A phenylalanine on a target loop, with a lysine next to it, marked one side of the site studied here, which also took in neighbouring strands and a loop carrying a proline and a leucine. The target was a DUF4156 domain-containing protein from Ignatzschineria, possibly a single domain of it, and the binder was a nanobody. All structures and effects on binding described here were inferred by computation, and none was measured.

Target sequence: MTKRLLFLSALASVVIMGCATQEAEWRVGHASRSEAIVEIYAEGVEGFKKIVTAPDTEADEEANKICQGWGMKGARLIDQRVDKSTKKENAPLVTVDYVKKYQCLE

Starting nanobody: QVQLVESGGGLVQAGGSLRLSCAASGSTISDYAVGWYRQAPGKQRELVAAILASGITFYADSVKGRFTLSRDNAKNTVYLQMNSLKPEDTAVYYCNVQADEPYWGQGTQVTVSS

In silico complex, binder last:
């Protein structure tokens, strides 16, 4: 094995340290042209691994694209919330939705 | 009432594979997040993998790349495909659904010999 190959293996090991996280991508949730509302959300499992969402700017961009596709100028964030699958303490499996609510701009 | 039945455990040599099943009745399993837990002797029960109602899957670092969750809605069943098994995977494996209350199966033993 060459020194370069061994060095690349060591670098790959360092990058793997980030695998202790839950990666959560932004997804389109509720979207209504008549209400001029778009909700973008990311899902995770509470208490399992650290939840790391994609950058907030990606959620903003997705909301903007939807509003512009409806013929509006863009989207403005108006609310953020965390929805849990249960409010019971010590539940063995709790999922969470990080929700961003946007208003389309006329 | 949700009822869960695990199956597919057994004795396997290190490097081998098993597929665990969690068959549900009394509810539609795709409406819930389903977790697979394991408990080795003398250890606390730990979450190994979860599949959310959306179909998104999550894995513990110790099993990522070796274990794969899937769901068959027609059979109302969740599967855990376990590949490249190691002796440290030896445990009783439980499936769990968190509805209004948590529902657990009775567990299935997995034993990986060196």
């Amino acid at each position: 094995m060459t020194k370069r190959l061994l060095f690349l293996s060591a670098l790959a090991s360092v990058v793997i340290m980030g695998c202790a996280t839950q990666e959560a991508e932004w997804r389109v949730g509720h979207a209504s042209r008549s209400e001029a509302i778009v909700e973008i959300y990311a899902e995770g499992v509470e208490g399992f691994k650290k939840i790391v969402t994609a950058p907030d700017t990606e959620a903003d961009e997705e909301a903007n694209k939807i509003c512009q596709g409806w013929g509006m100028k863009g989207a403005r964030l108006i609310d953020q919330r965390v929805d849990k699958s249960t409010k019971k303490e010590n539940a063995p499996l709790v999922t969470v939705d990080y929700v961003k609510k946007y208003q389309c701009l006329e | 009432q949700v009822q869960l039945v695990e199956s597919g455990g057994g004795l396997v040599q290190a490097g081998g594979s098993l597929r665990l099943s969690c068959a549900a009745s009394g509810s539609t399993i795709s409406d819930y997040a389903v977790g697979w837990y394991r408990q080795a002797p003398g250890k606390q029960r730990e979450l190994v993998a979860a599949i959310l109602a959306s179909g998104i899957t999550f894995y513990a670092d110790s099993v990522k790349g070796r274990f794969t969750l899937s769901r068959d809605n027609a059979k109302n069943t969740v599967y855990l495909q376990m590949n490249s098994l190691k002796p440290e995977d030896t445990a009783v494996y439980y499936c769990n659904v968190q509805a209004d209350e948590p529902y657990w199966g009775q567990g299935t033993q997995v034993t990986v010999s060196s």

Numbering runs sequentially along each chain and follows no antibody scheme. In the starting model, the nanobody's CDR2 lay against the target's Glu43 to Phe48 stretch, while CDR3 and nearby framework residues gathered around target Pro92. Each variant was built on the current lead, initially this design, and compared with it.

## Asp100 to Thr

Mutating Asp100 to Thr in CDR3 was expected to reduce affinity. The backbone of Asp100 had hydrogen-bonded to target Lys88, whereas the variant could not be placed with confidence. Threonine's branched side chain may have disturbed the loop's shape, or the lost negative charge may have mattered.

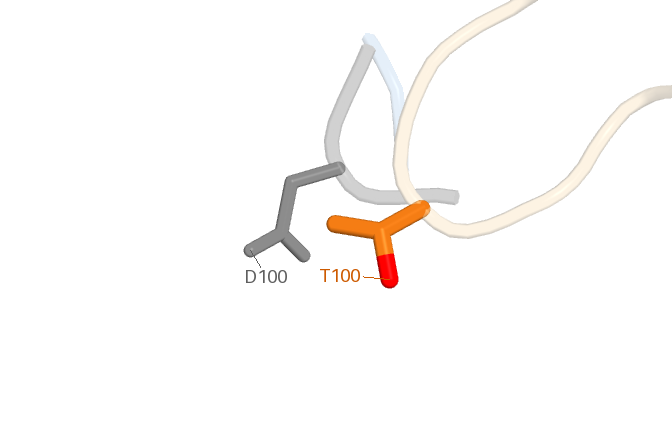
Asp100 to Thr, with the old side chain gray and the new one orange; target residues, blue in these close-ups, are too distant to appear. These views use one predicted model apiece and draw its polar contacts as dashes; only those that persist from model to model count as bonds in the text.

## Glu101 to Thr

Changing Glu101 to Thr in CDR3 left the modelled interface about as good as before. Both side chains only grazed target Lys88. The pose shifted, losing contacts from CDR2 to target Gln22, Arg27 and Lys49 at no evident cost. The starting design remained the lead.

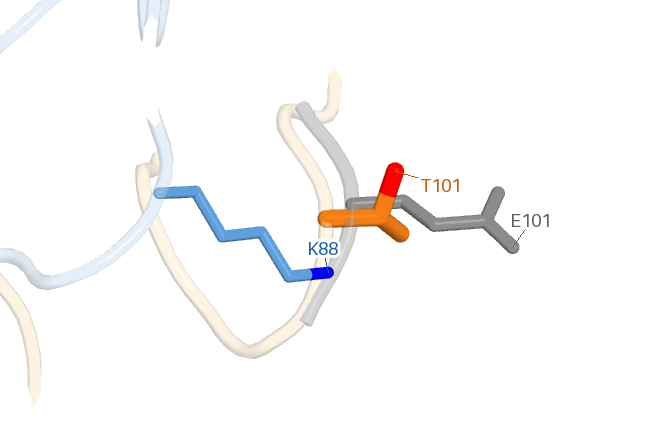
Glu101 to Thr near target Lys88, with the old binder laid onto the new pose.

## Leu52 to Phe and Tyr59 to Trp

With Leu52 changed to Phe and Tyr59 to Trp, both in CDR2, the modelled interface deteriorated sharply. Leu52 had packed against target Glu43 and Thr95, and the backbone of Tyr59 had hydrogen-bonded to target Lys49. No reliable pose emerged. Either larger ring might have fitted badly, and their effects could not be separated.

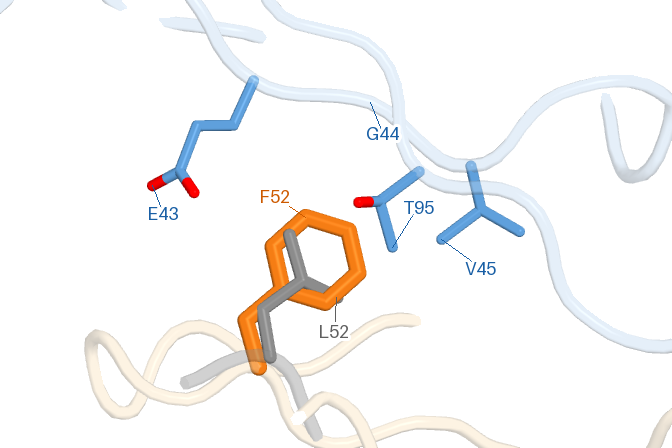
Leu52 to Phe, laid onto the earlier pose, with target Glu43, Gly44, Val45 and Thr95.

## Ile56 to Ser

Replacing Ile56 with Ser in CDR2 was expected to enhance affinity. Isoleucine had rested against target Arg27 and Glu43; serine hydrogen-bonded to both. A small hydroxyl probably suited these charged neighbours better than a hydrocarbon did.

Elsewhere, binder Leu47 gained packing on target Leu93 and binder Phe58 on target Glu43. Contacts from binder Phe58, Tyr59 and Ala60 to target Gln22, Lys49 and Phe48, respectively, were lost. This variant became the current lead.

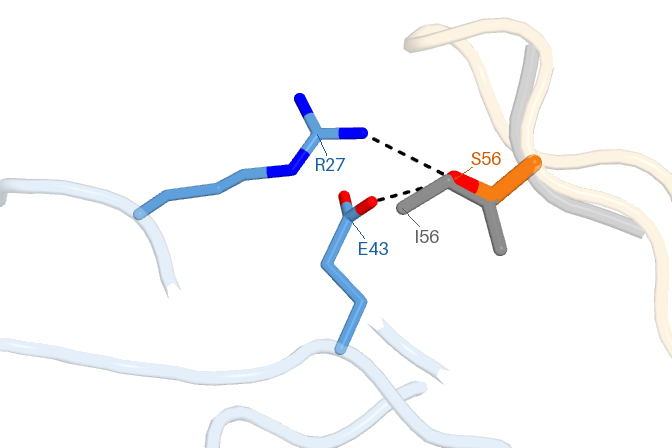
Ile56 to Ser beside target Arg27 and Glu43, with the old binder laid onto the new pose.

## Phe58 to His

A large drop in predicted affinity followed the mutation of Phe58 to His in CDR2. The phenyl ring had spread across target Glu43, Gly44, Val45 and Phe48, and with histidine no dependable pose was found. The smaller, polar ring was presumably a poor partner for this largely nonpolar patch.

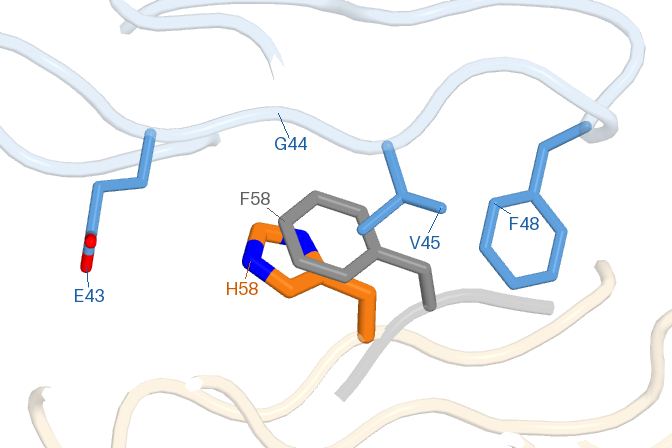
Phe58 to His with target Glu43, Gly44, Val45 and Phe48.

## Thr57 to Asn

Thr57 to Asn, also in CDR2, made no appreciable difference to predicted affinity. Either residue merely brushed target Gln22, so the position apparently contributed little directly. Binder Ala60 regained its packing on target Phe48, but the mutation was not kept.

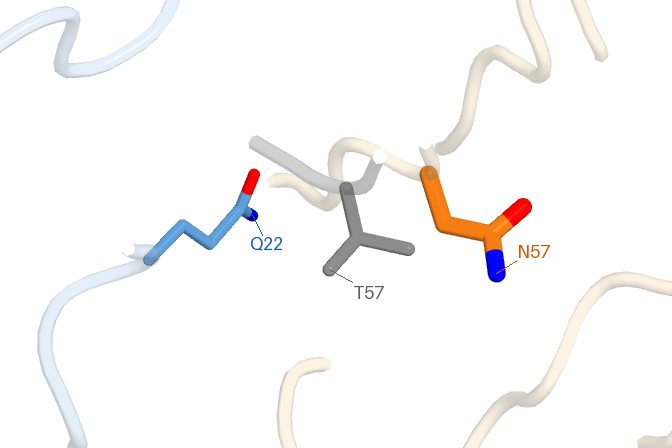
Thr57 to Asn near target Gln22.

## Phe58 to Tyr and Asp100 to Tyr

Mutating both Phe58 in CDR2 and Asp100 in CDR3 to Tyr was expected to reduce affinity greatly. The lead had Phe58 packed on the patch around target Val45 and the Asp100 backbone bonded to target Lys88; the variant gave no trustworthy pose. Burying an extra hydroxyl at 58 could have been costly, but both positions had already proved sensitive, so neither could be singled out.

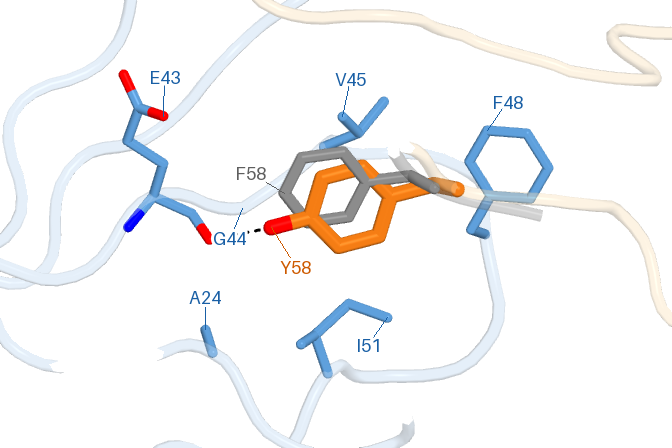
Phe58 to Tyr with target Ala24, Glu43, Gly44, Val45, Phe48 and Ile51.

## Tyr59 to Phe

The modelled interface held steady when Tyr59 in CDR2 became Phe. Both rings made only marginal contact with target Phe48, suggesting that the tyrosine hydroxyl did little for the interface. The lead was unchanged.

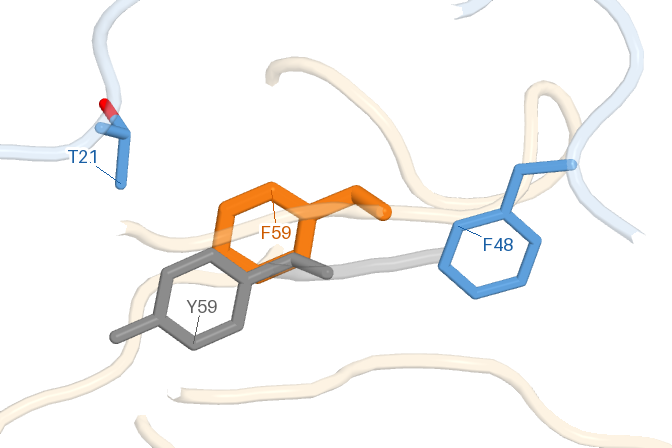
Tyr59 to Phe near target Thr21 and Phe48.

## Ser54 to Asp

Ser54 to Asp in CDR2 made the modelled interface deteriorate severely. Serine had hydrogen-bonded to target Glu43, and the aspartate variant had no credible pose. The likely cause was that a hydrogen-bond donor had given way to a negative charge, which would repel the glutamate.

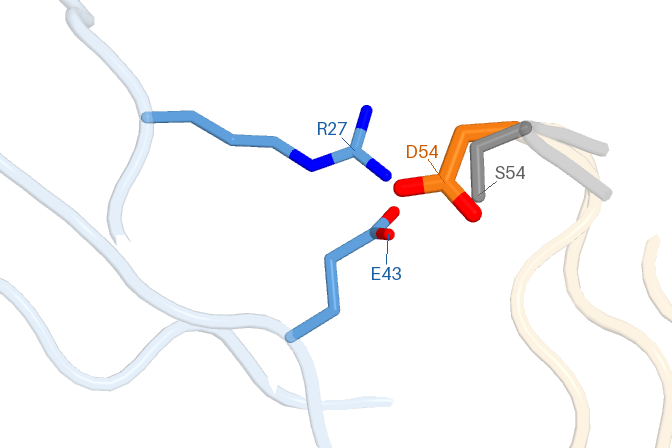
Ser54 to Asp, laid onto the earlier pose, with target Arg27 and Glu43.

## Tyr59 to Ile

Predicted affinity stayed much the same with Tyr59 mutated to Ile. Like tyrosine, the branched aliphatic side chain scarcely reached target Phe48, so an aromatic ring seemed unnecessary here. The mutation was not carried forward.

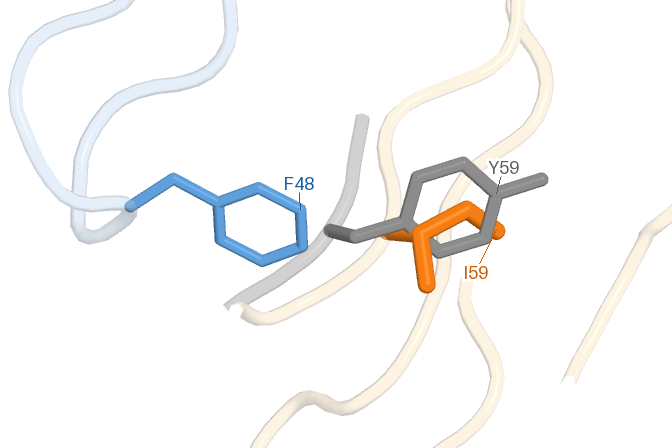
Tyr59 to Ile near target Phe48.

## Tyr59 to Lys

Substituting Lys for Tyr59 neither improved nor worsened the modelled interface appreciably. Lysine also stayed at the fringe of target Phe48. Tolerance of a charge suggested a largely exposed position, and the lead kept its tyrosine.

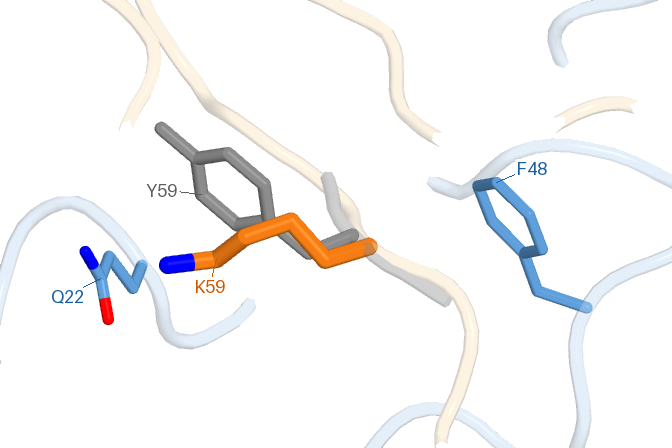
Tyr59 to Lys near target Gln22 and Phe48.

## Phe58 to Ala

Trimming Phe58 to Ala was expected to reduce affinity. Alanine touched target Phe48 and Gln22 but gave up the ring's packing on target Glu43, Gly44 and Val45. Binder Leu52 picked up contacts with target Gly44 and Val45, while binder Ser56 lost its hydrogen bond to target Glu43.

The setback was milder than with histidine, perhaps because losing nonpolar surface cost less than placing a polar ring on it. Phe58 stayed.

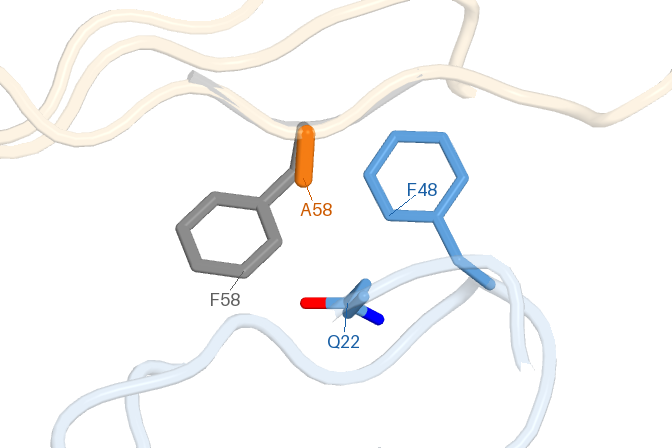
Phe58 to Ala with target Gln22 and Phe48, the old binder laid onto the new pose.

## Gly35 to Phe and Tyr59 to Phe

Combining Gly35 to Phe in CDR1 with Tyr59 to Phe in CDR2 lowered predicted affinity steeply. Gly35 had only skimmed target Leu93, as Tyr59 had target Phe48, yet the variant could not be confidently positioned. Since Phe59 alone had been neutral, Phe35 was the likelier cause, possibly because the space above the glycine could not hold a ring.

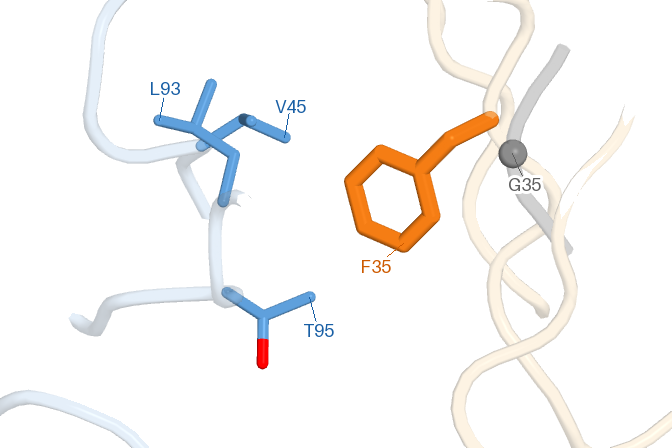
Gly35 to Phe with target Val45, Leu93 and Thr95.

## Gln98 to Glu

Gln98 to Glu in CDR3 was expected to leave affinity essentially unchanged. Glutamine had lightly touched target Ala91, Pro92 and Leu93, whereas glutamate packed on the proline and leucine. Target Gln22 also gained a hydrogen bond from the backbone of binder Tyr59 and packing from binder Lys64. Why these additions brought no benefit was unclear, and Gln98 was retained.

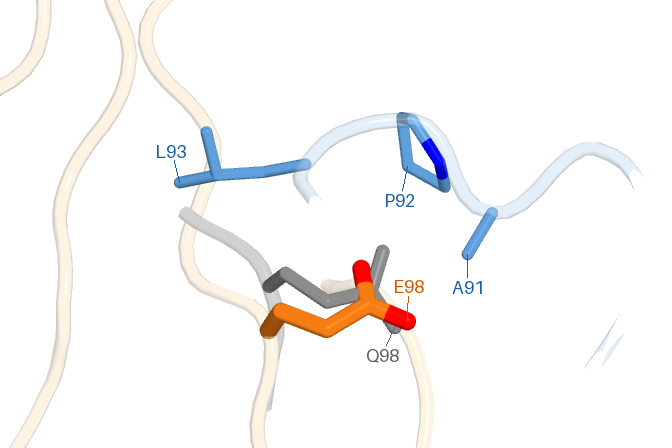
Gln98 to Glu with target Ala91, Pro92 and Leu93.

## Leu52 to Arg

The modelled interface improved when Leu52 in CDR2 was mutated to Arg. Arginine kept leucine's packing on target Glu43 and Thr95 and extended it to Val45. It also formed salt bridges with target Glu43 and Asp97 and hydrogen-bonded to the backbone of target Gly44 and Val96. Binder Ala50 gained contact with target Val45.

A flexible chain ending in a positive, hydrogen-donating group appeared well matched to these acidic strands. The variant, carrying Ser56 and Arg52, became the current lead.

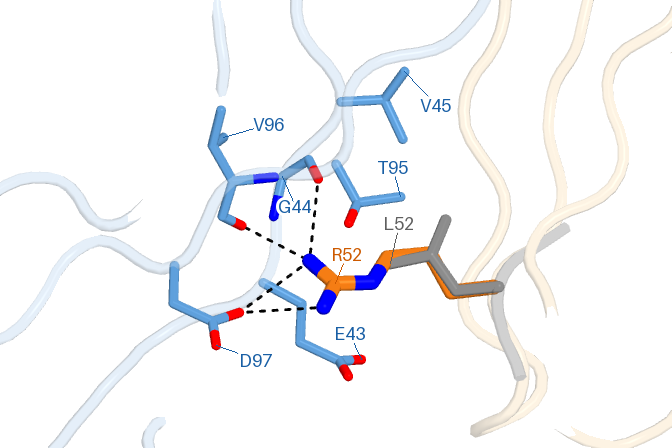
Leu52 to Arg with target Glu43, Gly44, Val45, Thr95, Val96 and Asp97.

## Ala33 to Ile and Val34 to Trp

Together, Ala33 to Ile and Val34 to Trp in CDR1 produced no clear change in predicted affinity. Alanine had packed only on target Leu93, while isoleucine also reached target Val45 and Thr95. Tryptophan, like valine, hardly met target Leu93, and binder Asn96 gained packing on that leucine. The contacts did not explain the lack of gain, and neither mutation was kept.

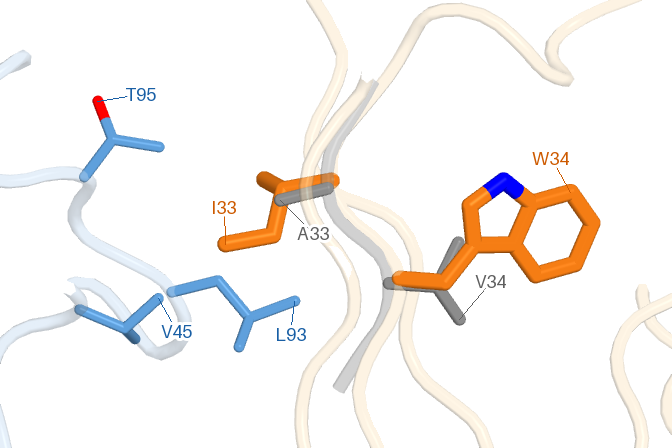
Ala33 to Ile and Val34 to Trp with target Val45, Leu93 and Thr95.

## Ala33 to Leu and Asn96 to Thr

Pairing Ala33 to Leu in CDR1 with Asn96 to Thr in CDR3 was expected to enhance affinity. Leucine extended alanine's contact with target Leu93 to Val45, Val94 and Thr95. Asparagine had packed on target Pro92, and threonine packed on Leu93 instead. Fuller nonpolar coverage around that leucine was a plausible reason, though neither mutation was tested alone. Both entered the current lead.

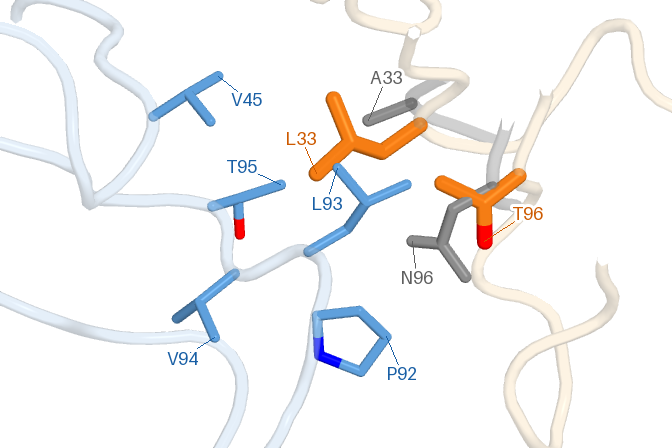
Ala33 to Leu and Asn96 to Thr with target Val45, Pro92, Leu93, Val94 and Thr95.

## What the predictions favored

The best design overall combined Leu33, Arg52, Ser56 and Thr96. Its modelled interface was far better than the starting one, though predicted with only moderate confidence.

Final nanobody: QVQLVESGGGLVQAGGSLRLSCAASGSTISDYLVGWYRQAPGKQRELVAAIRASGSTFYADSVKGRFTLSRDNAKNTVYLQMNSLKPEDTAVYYCTVQADEPYWGQGTQVTVSS

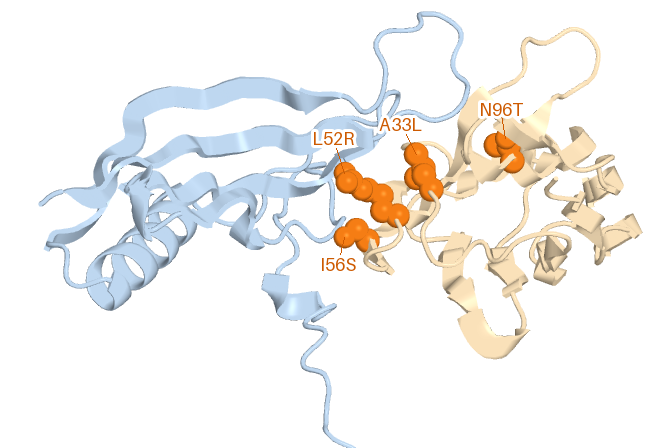
The final complex, with the target pale blue, the binder pale orange and the side chains that differ from the start as orange spheres.

Around target Glu43, the predictions favored hydrogen-bond donors: Arg at binder position 52, also reaching target Asp97, and Ser at 54 and 56, the latter also engaging target Arg27. Over target Val45 and Phe48 they favored Phe at 58, and around target Leu93, Leu at 33 together with Thr at 96. Binder Tyr37, Pro102 and Trp104 on target Pro92, Leu47 on target Phe48 and Leu93, and Asp61 opposite target Lys49 also carried the interface, but were never varied.

Binder positions 57, 59, 98 and 101 tolerated the single mutations tried without predicted gain. The models argued against an acid at 54, a polar ring or a very small side chain at 58, replacing Asp100 and, less directly, bulk at 35.